Mutating a nanobody against a DUF1905 domain-containing protein

The target was a DUF1905 domain-containing protein, with this sequence: MENKEAEIKRNVFEFQAVIEAVPDKGGAYVRYPGDIRKELGKGRVKVEVTFDGEPYLGSIVNMGVKNEDGSVCYIIGIRKDIRSKIGKQPGDMVFVKVKEFIK

The starting nanobody, numbered sequentially along its chain, was: QVQLQESGGGLVQAGGSLRLSCAASGSFFEIIETGWYRQAPGKQRELLASIYEKDFTLYADSVKDRFTISRDNAKNTVYLQINSLKPEDTAVYYCNSWIRLRSGRYDDYWGQGTQVTVSS

Predicted starting complex, target first:
Amino acid sequence: MENKEAEIKRNVFEFQAVIEAVPDKGGAYVRYPGDIRKELGKGRVKVEVTFDGEPYLGSIVNMGVKNEDGSVCYIIGIRKDIRSKIGKQPGDMVFVKVKEFIK
Amino acid sequence: QVQLQESGGGLVQAGGSLRLSCAASGSFFEIIETGWYRQAPGKQRELLASIYEKDFTLYADSVKDRFTISRDNAKNTVYLQINSLKPEDTAVYYCNSWIRLRSGRYDDYWGQGTQVTVSS
Repeated sequence: MENKEAEIKRNVFEFQAVIEAVPDKGGAYVRYPGDIRKELGKGRVKVEVTFDGEPYLGSIVNMGVKNEDGSVCYIIGIRKDIRSKIGKQPGDMVFVKVKEFIK
Repeated sequence: QVQLQESGGGLVQAGGSLRLSCAASGSFFEIIETGWYRQAPGKQRELLASIYEKDFTLYADSVKDRFTISRDNAKNTVYLQINSLKPEDTAVYYCNSWIRLRSGRYDDYWGQGTQVTVSS
């Protein structure tokens, strides 16, 4: 069965994720469920992203977070002002739409 | 026309500290994101810390307790404070900035790197 919620389109990927806190640093992020190394051949990707419809320019990056199997779990940071606009905090679920920023 | 120049590297004793600088020069509108990376001989380049708009920061787990990224927008300079240095921190440190040009285009820029060498 194809995963409809995580539709793989040429430039757009959609998913839900829990907002996670960076302890002691005040940052927050969501886990990216894909593998940009396999998808795009890159260890970092510039993206246009929306969090609950709120737009944001950011990056999919490797910051040392691991999946259960020990593989790289890529992440996307979510700024505090964006979290405030959507009324959410670490622990909350957010809807994410992301596409590669093409310059 | 945009250039990034790293500085502040050098030889330091274990336990010491350095402040690295990444100065952006040239004609541009704004810096969207700057990341500090390092590459030790025989290893892949790794992202250590990023700073975004509104001073949002992210850190790699391996350095989050010892490294701090910050910036001075008046000088178009991003800093990486690197504390409690260990011999395994020995590497060339690079900055990368995602920059909006005056034309409205966005491009990535890399500096040439600054060597950090930590003696035991």

Nothing was measured in an assay; every structure and effect on binding here is a model's prediction.

We began with E53D, in the nanobody's CDR2, and predicted binding was weaker. Glu53 had formed a salt bridge with the target's Arg79, which Asp53 only grazed. Aspartate keeps the charge but is one carbon shorter, so it probably lacked the reach. The starting design remained the baseline.

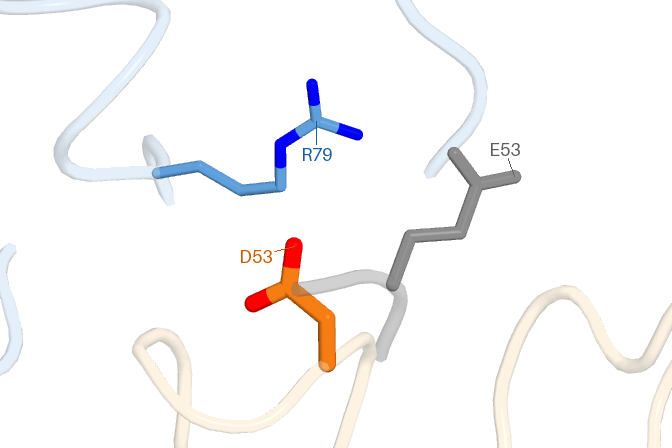
E53D near Arg79, with the old side chain gray, the new one orange and target residues blue. Dashes in these pictures mark polar contacts in a single prediction; some don't hold up in repeat predictions, and the text doesn't count them.

F56Y/W98E/Y106L had a strongly negative predicted effect, leaving no reliable pose. In CDR2, Phe56 had rested against the target's Gly27 and Gly77 through Arg79. In CDR3, Trp98 and Tyr106 had covered the target's Leu57 and Phe101. Putting a charge and a smaller side chain on that hydrophobic patch was plausibly costly, but the three mutations could not be separated.

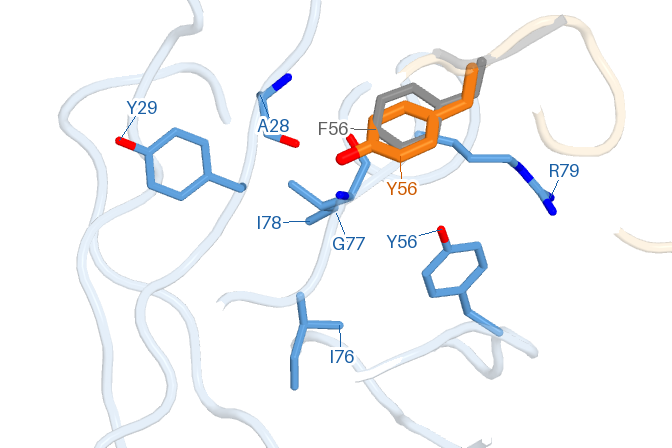
F56Y laid onto the earlier pose, near the target's Tyr29, Gly77, Ile78 and Arg79.

With R105K, in CDR3, predicted binding weakened. Neither arginine nor lysine held a steady contact with the target there. Nearby, the nanobody's Asp108 traded its salt bridge with the target's Lys46 for one with Lys103, so the effect may have been indirect.

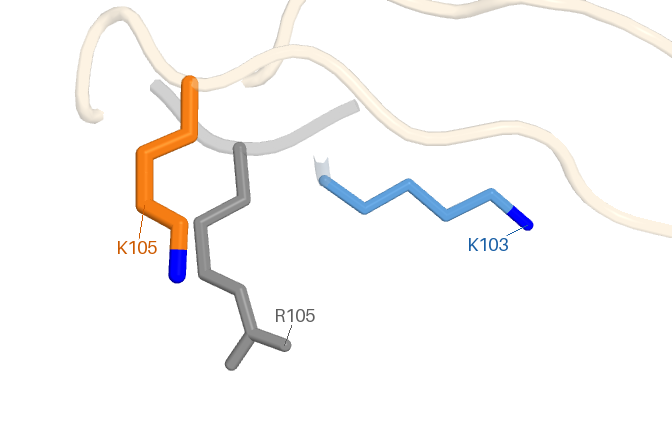
R105K beside the target's Lys103.

F56V gave weaker predicted binding. Where phenylalanine had spread across the target's Gly27, Gly77, Ile78 and Arg79, valine reached only Arg79. The nanobody's Lys54 also let go of the target's Asp81. Valine, short and branched close to the backbone, seemed a poor fit for this surface.

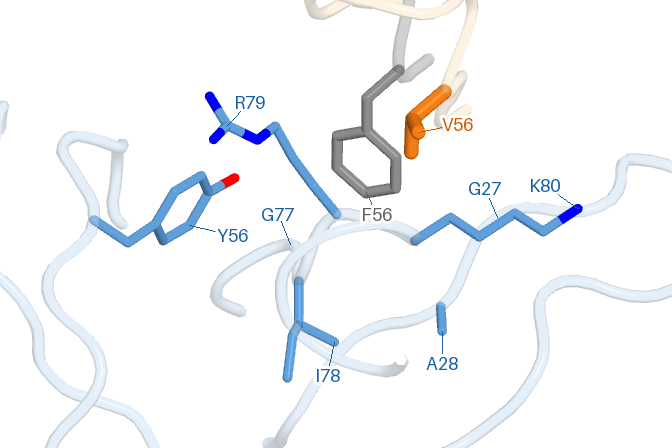
F56V with the target's Gly27, Gly77, Ile78 and Arg79.

For Y59F/N96S, the predicted effect was negative. In CDR2, Phe59 lay against the target's Lys25 just as tyrosine had. In CDR3, however, the shorter Ser96 lost the hydrogen bond that asparagine had made to the target's Arg44, and the nanobody's Glu33 replaced Asp108 as that arginine's salt-bridge partner. This suggested trouble around Arg44, though neither mutation was tested alone.

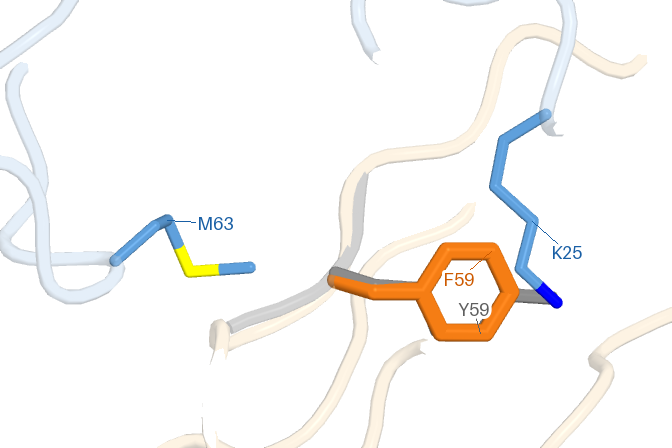
Y59F near the target's Lys25 and Met63.

Y59W made predicted binding much weaker, and the complex could not be modelled with confidence. The tyrosine had leaned on the target's Lys25, and tryptophan's larger double ring may not have fitted the same space.

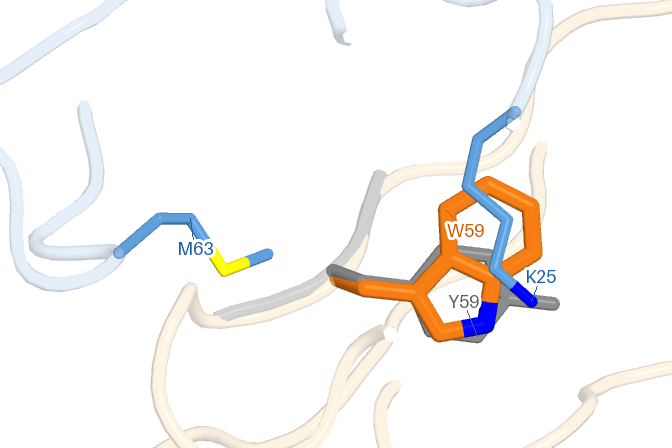
Y59W laid onto the earlier pose, beside the target's Lys25 and Met63.

The predicted effect of E53L/Y59W was strongly negative, again without a dependable pose. Leucine could not supply Glu53's salt bridge to the target's Arg79. But Trp59 had been very damaging on its own, so this design said little about leucine.

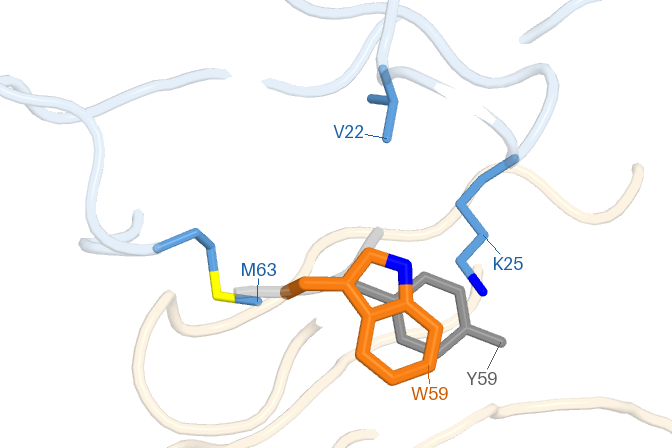
Y59W with the target's Val22, Lys25 and Met63.

With D55E/F56L, in CDR2, predicted binding was stronger. Asp55 had had no steady partner, whereas the longer Glu55 lay along the target's Lys80 and formed a salt bridge with it. Leu56 gave up the target's Gly27 but kept Gly77, Ile78 and Arg79. The nanobody's Tyr52 also settled against the target's Gly58 and hydrogen-bonded to the backbone of Ser59.

There were trades as well: the nanobody's Glu53 lost its bridge to the target's Arg79, and Glu33 took over from Asp108 at the target's Arg44. The new charge pair was an attractive explanation, but the two mutations shared the credit. This design became the baseline.

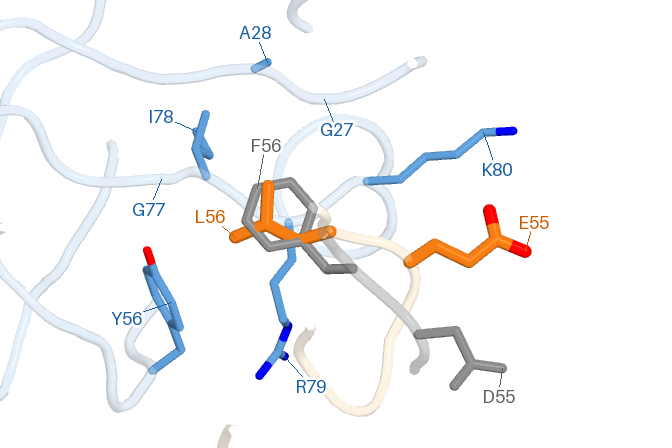
D55E/F56L against the target's Gly77, Ile78, Arg79 and Lys80.

D107F, in CDR3, weakened predicted binding sharply. Asp107 had formed a salt bridge with the target's Lys103, while phenylalanine found no lasting contact. The nanobody's Tyr52 also lost its hold on the target's Gly58 and Ser59. An uncharged ring was apparently a poor substitute for an acid beside that lysine.

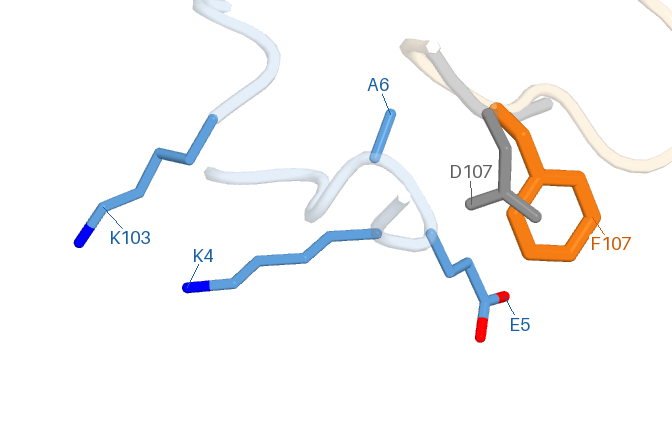
D107F near the target's Lys4, Glu5, Ala6 and Lys103.

Y52F/D108N had a large negative predicted effect, and no trustworthy pose emerged. Phenylalanine lacked the hydroxyl with which Tyr52 could bond to the backbone of the target's Ser59. Asparagine lacked the charge with which Asp108 had paired with the target's Lys46. Either of these small chemical changes, or both, could have been responsible.

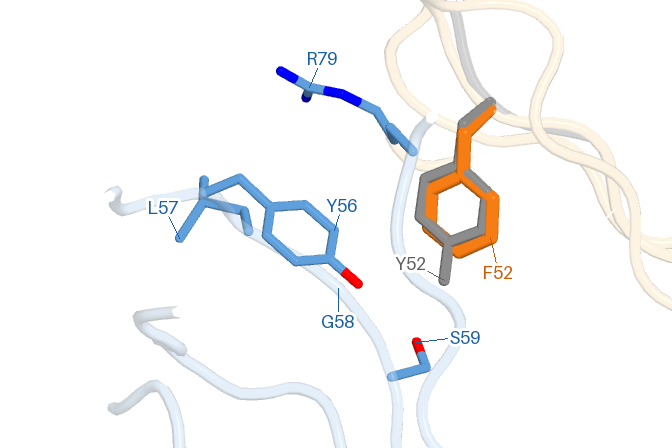
Y52F laid onto the earlier pose, near the target's Gly58, Ser59 and Arg79.

Predicted binding was far weaker for K54L/E55G/R102P, whose placement on the target was uncertain. Lys54 had touched the target's Arg79 and Asp81, and Glu55 had paired with its Lys80. Arg102 had no steady contact, but proline might have reshaped CDR3. With both loops altered, no single cause could be assigned.

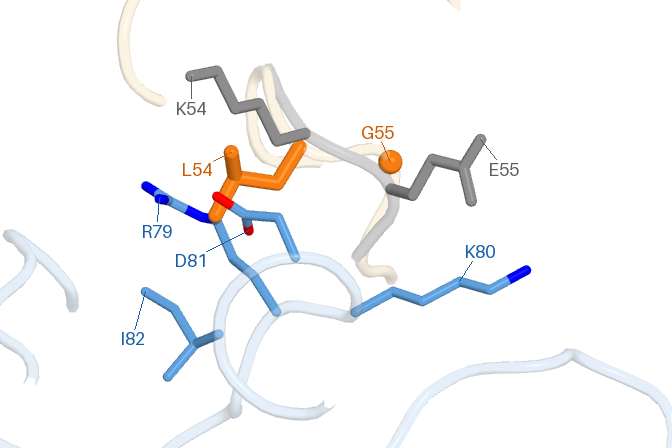
K54L/E55G laid onto the earlier pose, beside the target's Arg79, Lys80 and Asp81.

For L56I, the predicted effect was strongly negative, with no convincing pose. Leucine had fitted against the target's Gly77, Ile78 and Arg79. Isoleucine has the same atoms but, like valine, branches at the first side-chain carbon. Shape therefore seemed to matter here, beyond simple hydrophobicity.

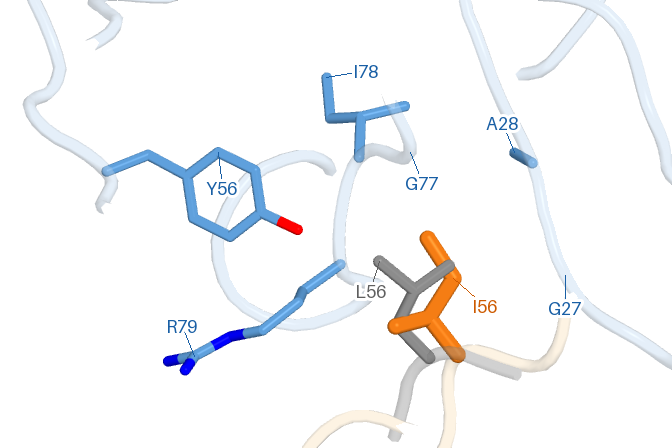
L56I with the target's Gly27, Gly77, Ile78 and Arg79.

K54G left predicted binding much weaker. Lysine had lain against the target's Arg79 and Asp81, and glycine kept neither contact. Farther away, the nanobody's Lys64 lost a backbone hydrogen bond with the target's Lys25. Removing the side chain probably cost packing, and glycine may also have loosened CDR2.

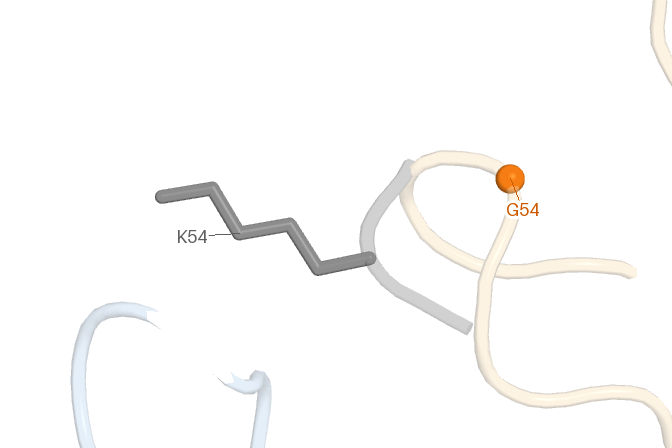
K54G with the old binder laid onto the new pose and no target residue close enough to draw.

D107W also had a large negative predicted effect. The salt bridge to the target's Lys103 disappeared, and tryptophan made no steady contact in return. The nanobody's Trp98 slipped off the target's Phe101 as well. Two different aromatics had now fared badly here, suggesting that bulk could not replace the acid.

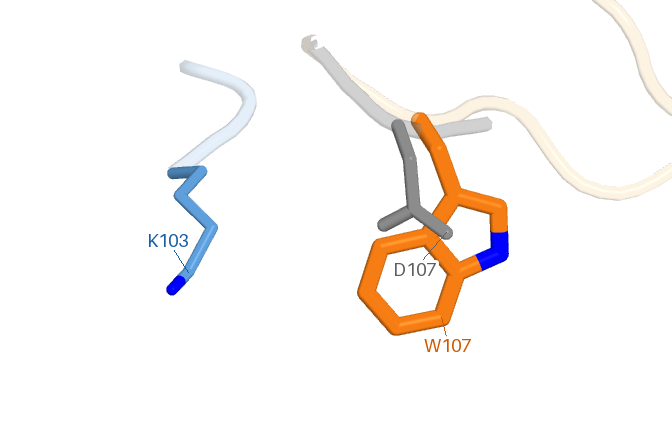
D107W beside the target's Lys103.

With K54G/E55G, predicted binding was far weaker. Gly54 merely brushed the target's Arg79, and Gly55 lost the pairing with its Lys80. The nanobody's Tyr52 lost its hydrogen bond too, and its Leu58 left the target's Gly77, as though CDR2 had loosened. Since K54G alone was already very costly, the share due to E55G was unclear.

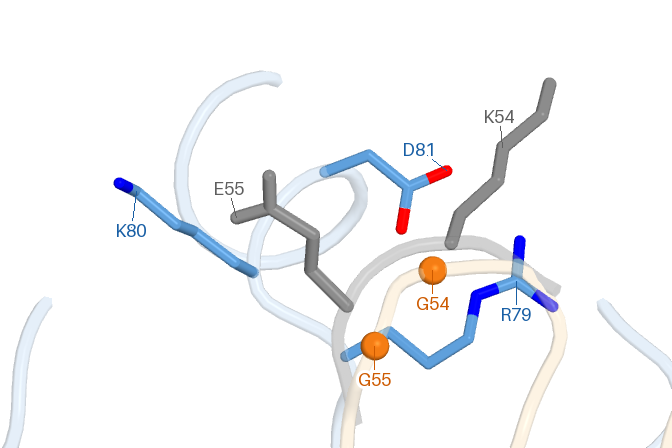
K54G/E55G near the target's Arg79, Lys80 and Asp81.

The predicted effect of Y59F/N96R was strongly negative, and the model found no reliable pose. Asn96 had hydrogen-bonded to the target's Arg44, so arginine would have brought a bulky positive group toward another. Phe59 had earlier preserved contact with the target's Lys25, making Arg96 the likelier culprit, though this was not isolated.

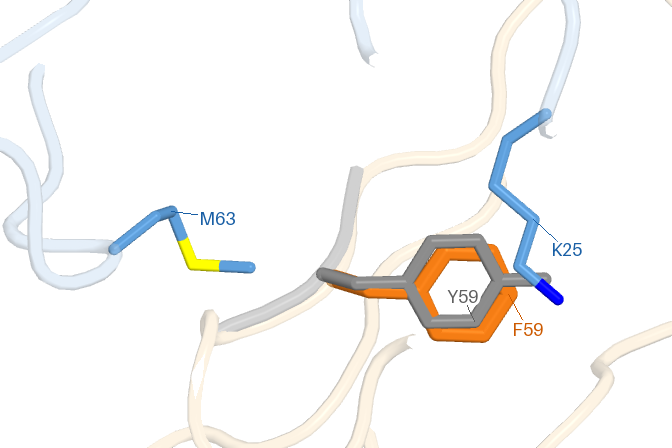
Y59F next to the target's Lys25 and Met63.

S50M, in CDR2, strengthened predicted binding. Serine had only skimmed the target's Met63, while methionine reached lightly toward Arg44, Val61 and Met63. The nanobody's Asp108 also regained its salt bridge with the target's Arg44. The contacts at position 50 were faint, but a flexible hydrophobic side chain may have filled spare room there. This design, still carrying D55E/F56L, became the baseline.

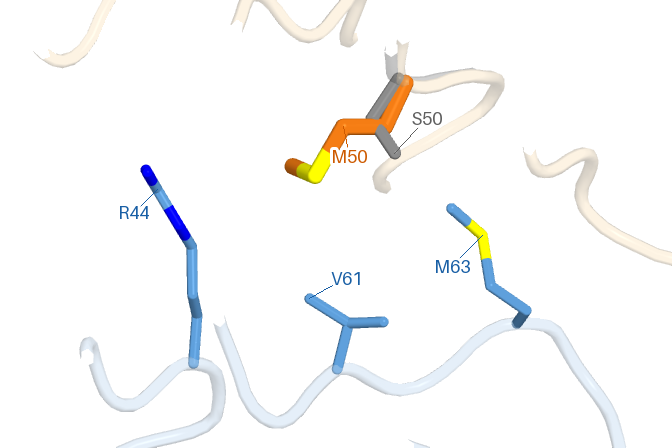
S50M with the target's Arg44, Val61 and Met63.

L56V/G104N gave weaker predicted binding. Valine again kept only the target's Arg79, giving up Gly77 and Ile78. In CDR3, Asn104 made glancing contact with the target's Lys103, where glycine had made nothing steady. The loss resembled that with F56V, which pointed toward the valine.

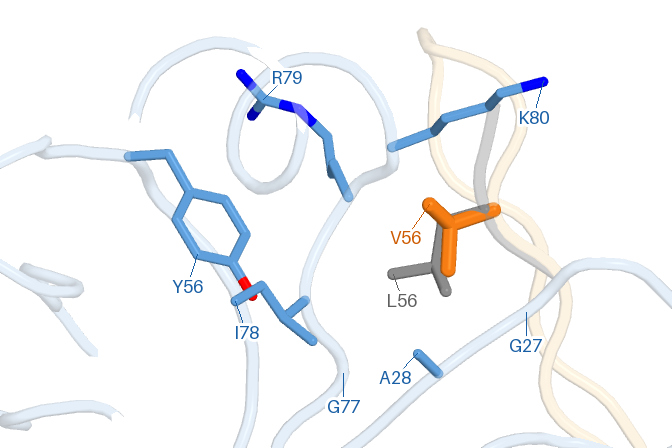
L56V near the target's Gly77, Ile78 and Arg79.

For E53P/R105N/D107E, the predicted effect was positive. None of the three replaced residues had a steady target contact in this baseline, not even Asp107. The longer Glu107 formed a salt bridge with the target's Lys103, which Asn105 also grazed, while Pro53 lightly touched the target's Arg79. Better reach at position 107 and a stiffer CDR2 might both have helped, but neither was tested separately. All three mutations were kept.

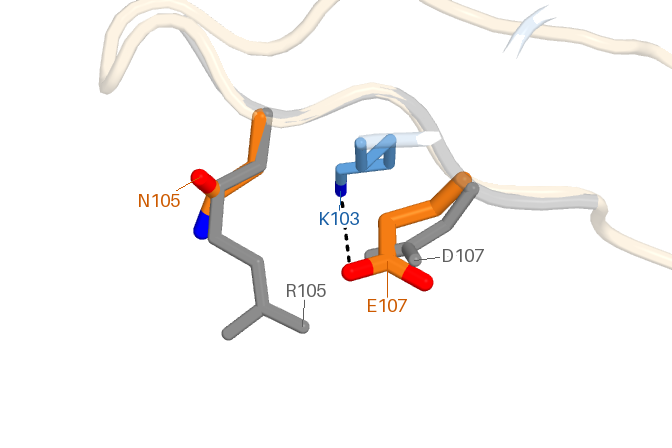
R105N/D107E beside the target's Lys103.

That design, carrying S50M/E53P/D55E/F56L/R105N/D107E, was the best overall, with a confidently modelled interface and much stronger predicted binding than the start. Its sequence was: QVQLQESGGGLVQAGGSLRLSCAASGSFFEIIETGWYRQAPGKQRELLAMIYPKELTLYADSVKDRFTISRDNAKNTVYLQINSLKPEDTAVYYCNSWIRLRSGNYEDYWGQGTQVTVSS

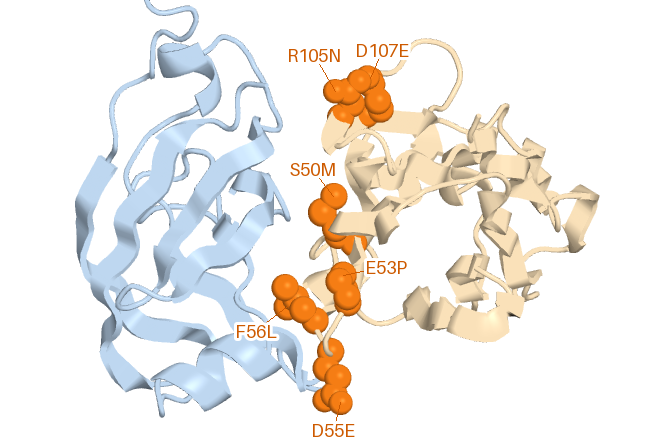
The final complex, with the target pale blue, the nanobody pale orange and the side chains that differ from the start as orange spheres.

So what did this target want? The predictions favored acids long enough to reach its positive side chains. The nanobody's Glu55 met the target's Lys80, Glu107 met Lys103, Glu33 met Arg44, and Asp108 met both Arg44 and Lys46. The nanobody's Asn96 and framework Tyr37 added hydrogen bonds to that same arginine. An acid at position 53 proved dispensable in the final design.

The favored designs also covered the target's nonpolar patches, with the nanobody's Trp98 and Tyr106 over Leu57 and Phe101, and its Leu47 and Met50 against Val61. In CDR2, they kept Tyr52 at the target's Ser59 backbone, a long lysine at 54, leucine or phenylalanine at 56, and tyrosine at 59.

The predictions argued against valine or isoleucine at nanobody position 56, glycine at 54, tryptophan at 59 and aromatics at 107. Less certainly, because those mutations came in combinations, they also discouraged replacing Tyr52, Asn96, Trp98, Tyr106 or Asp108.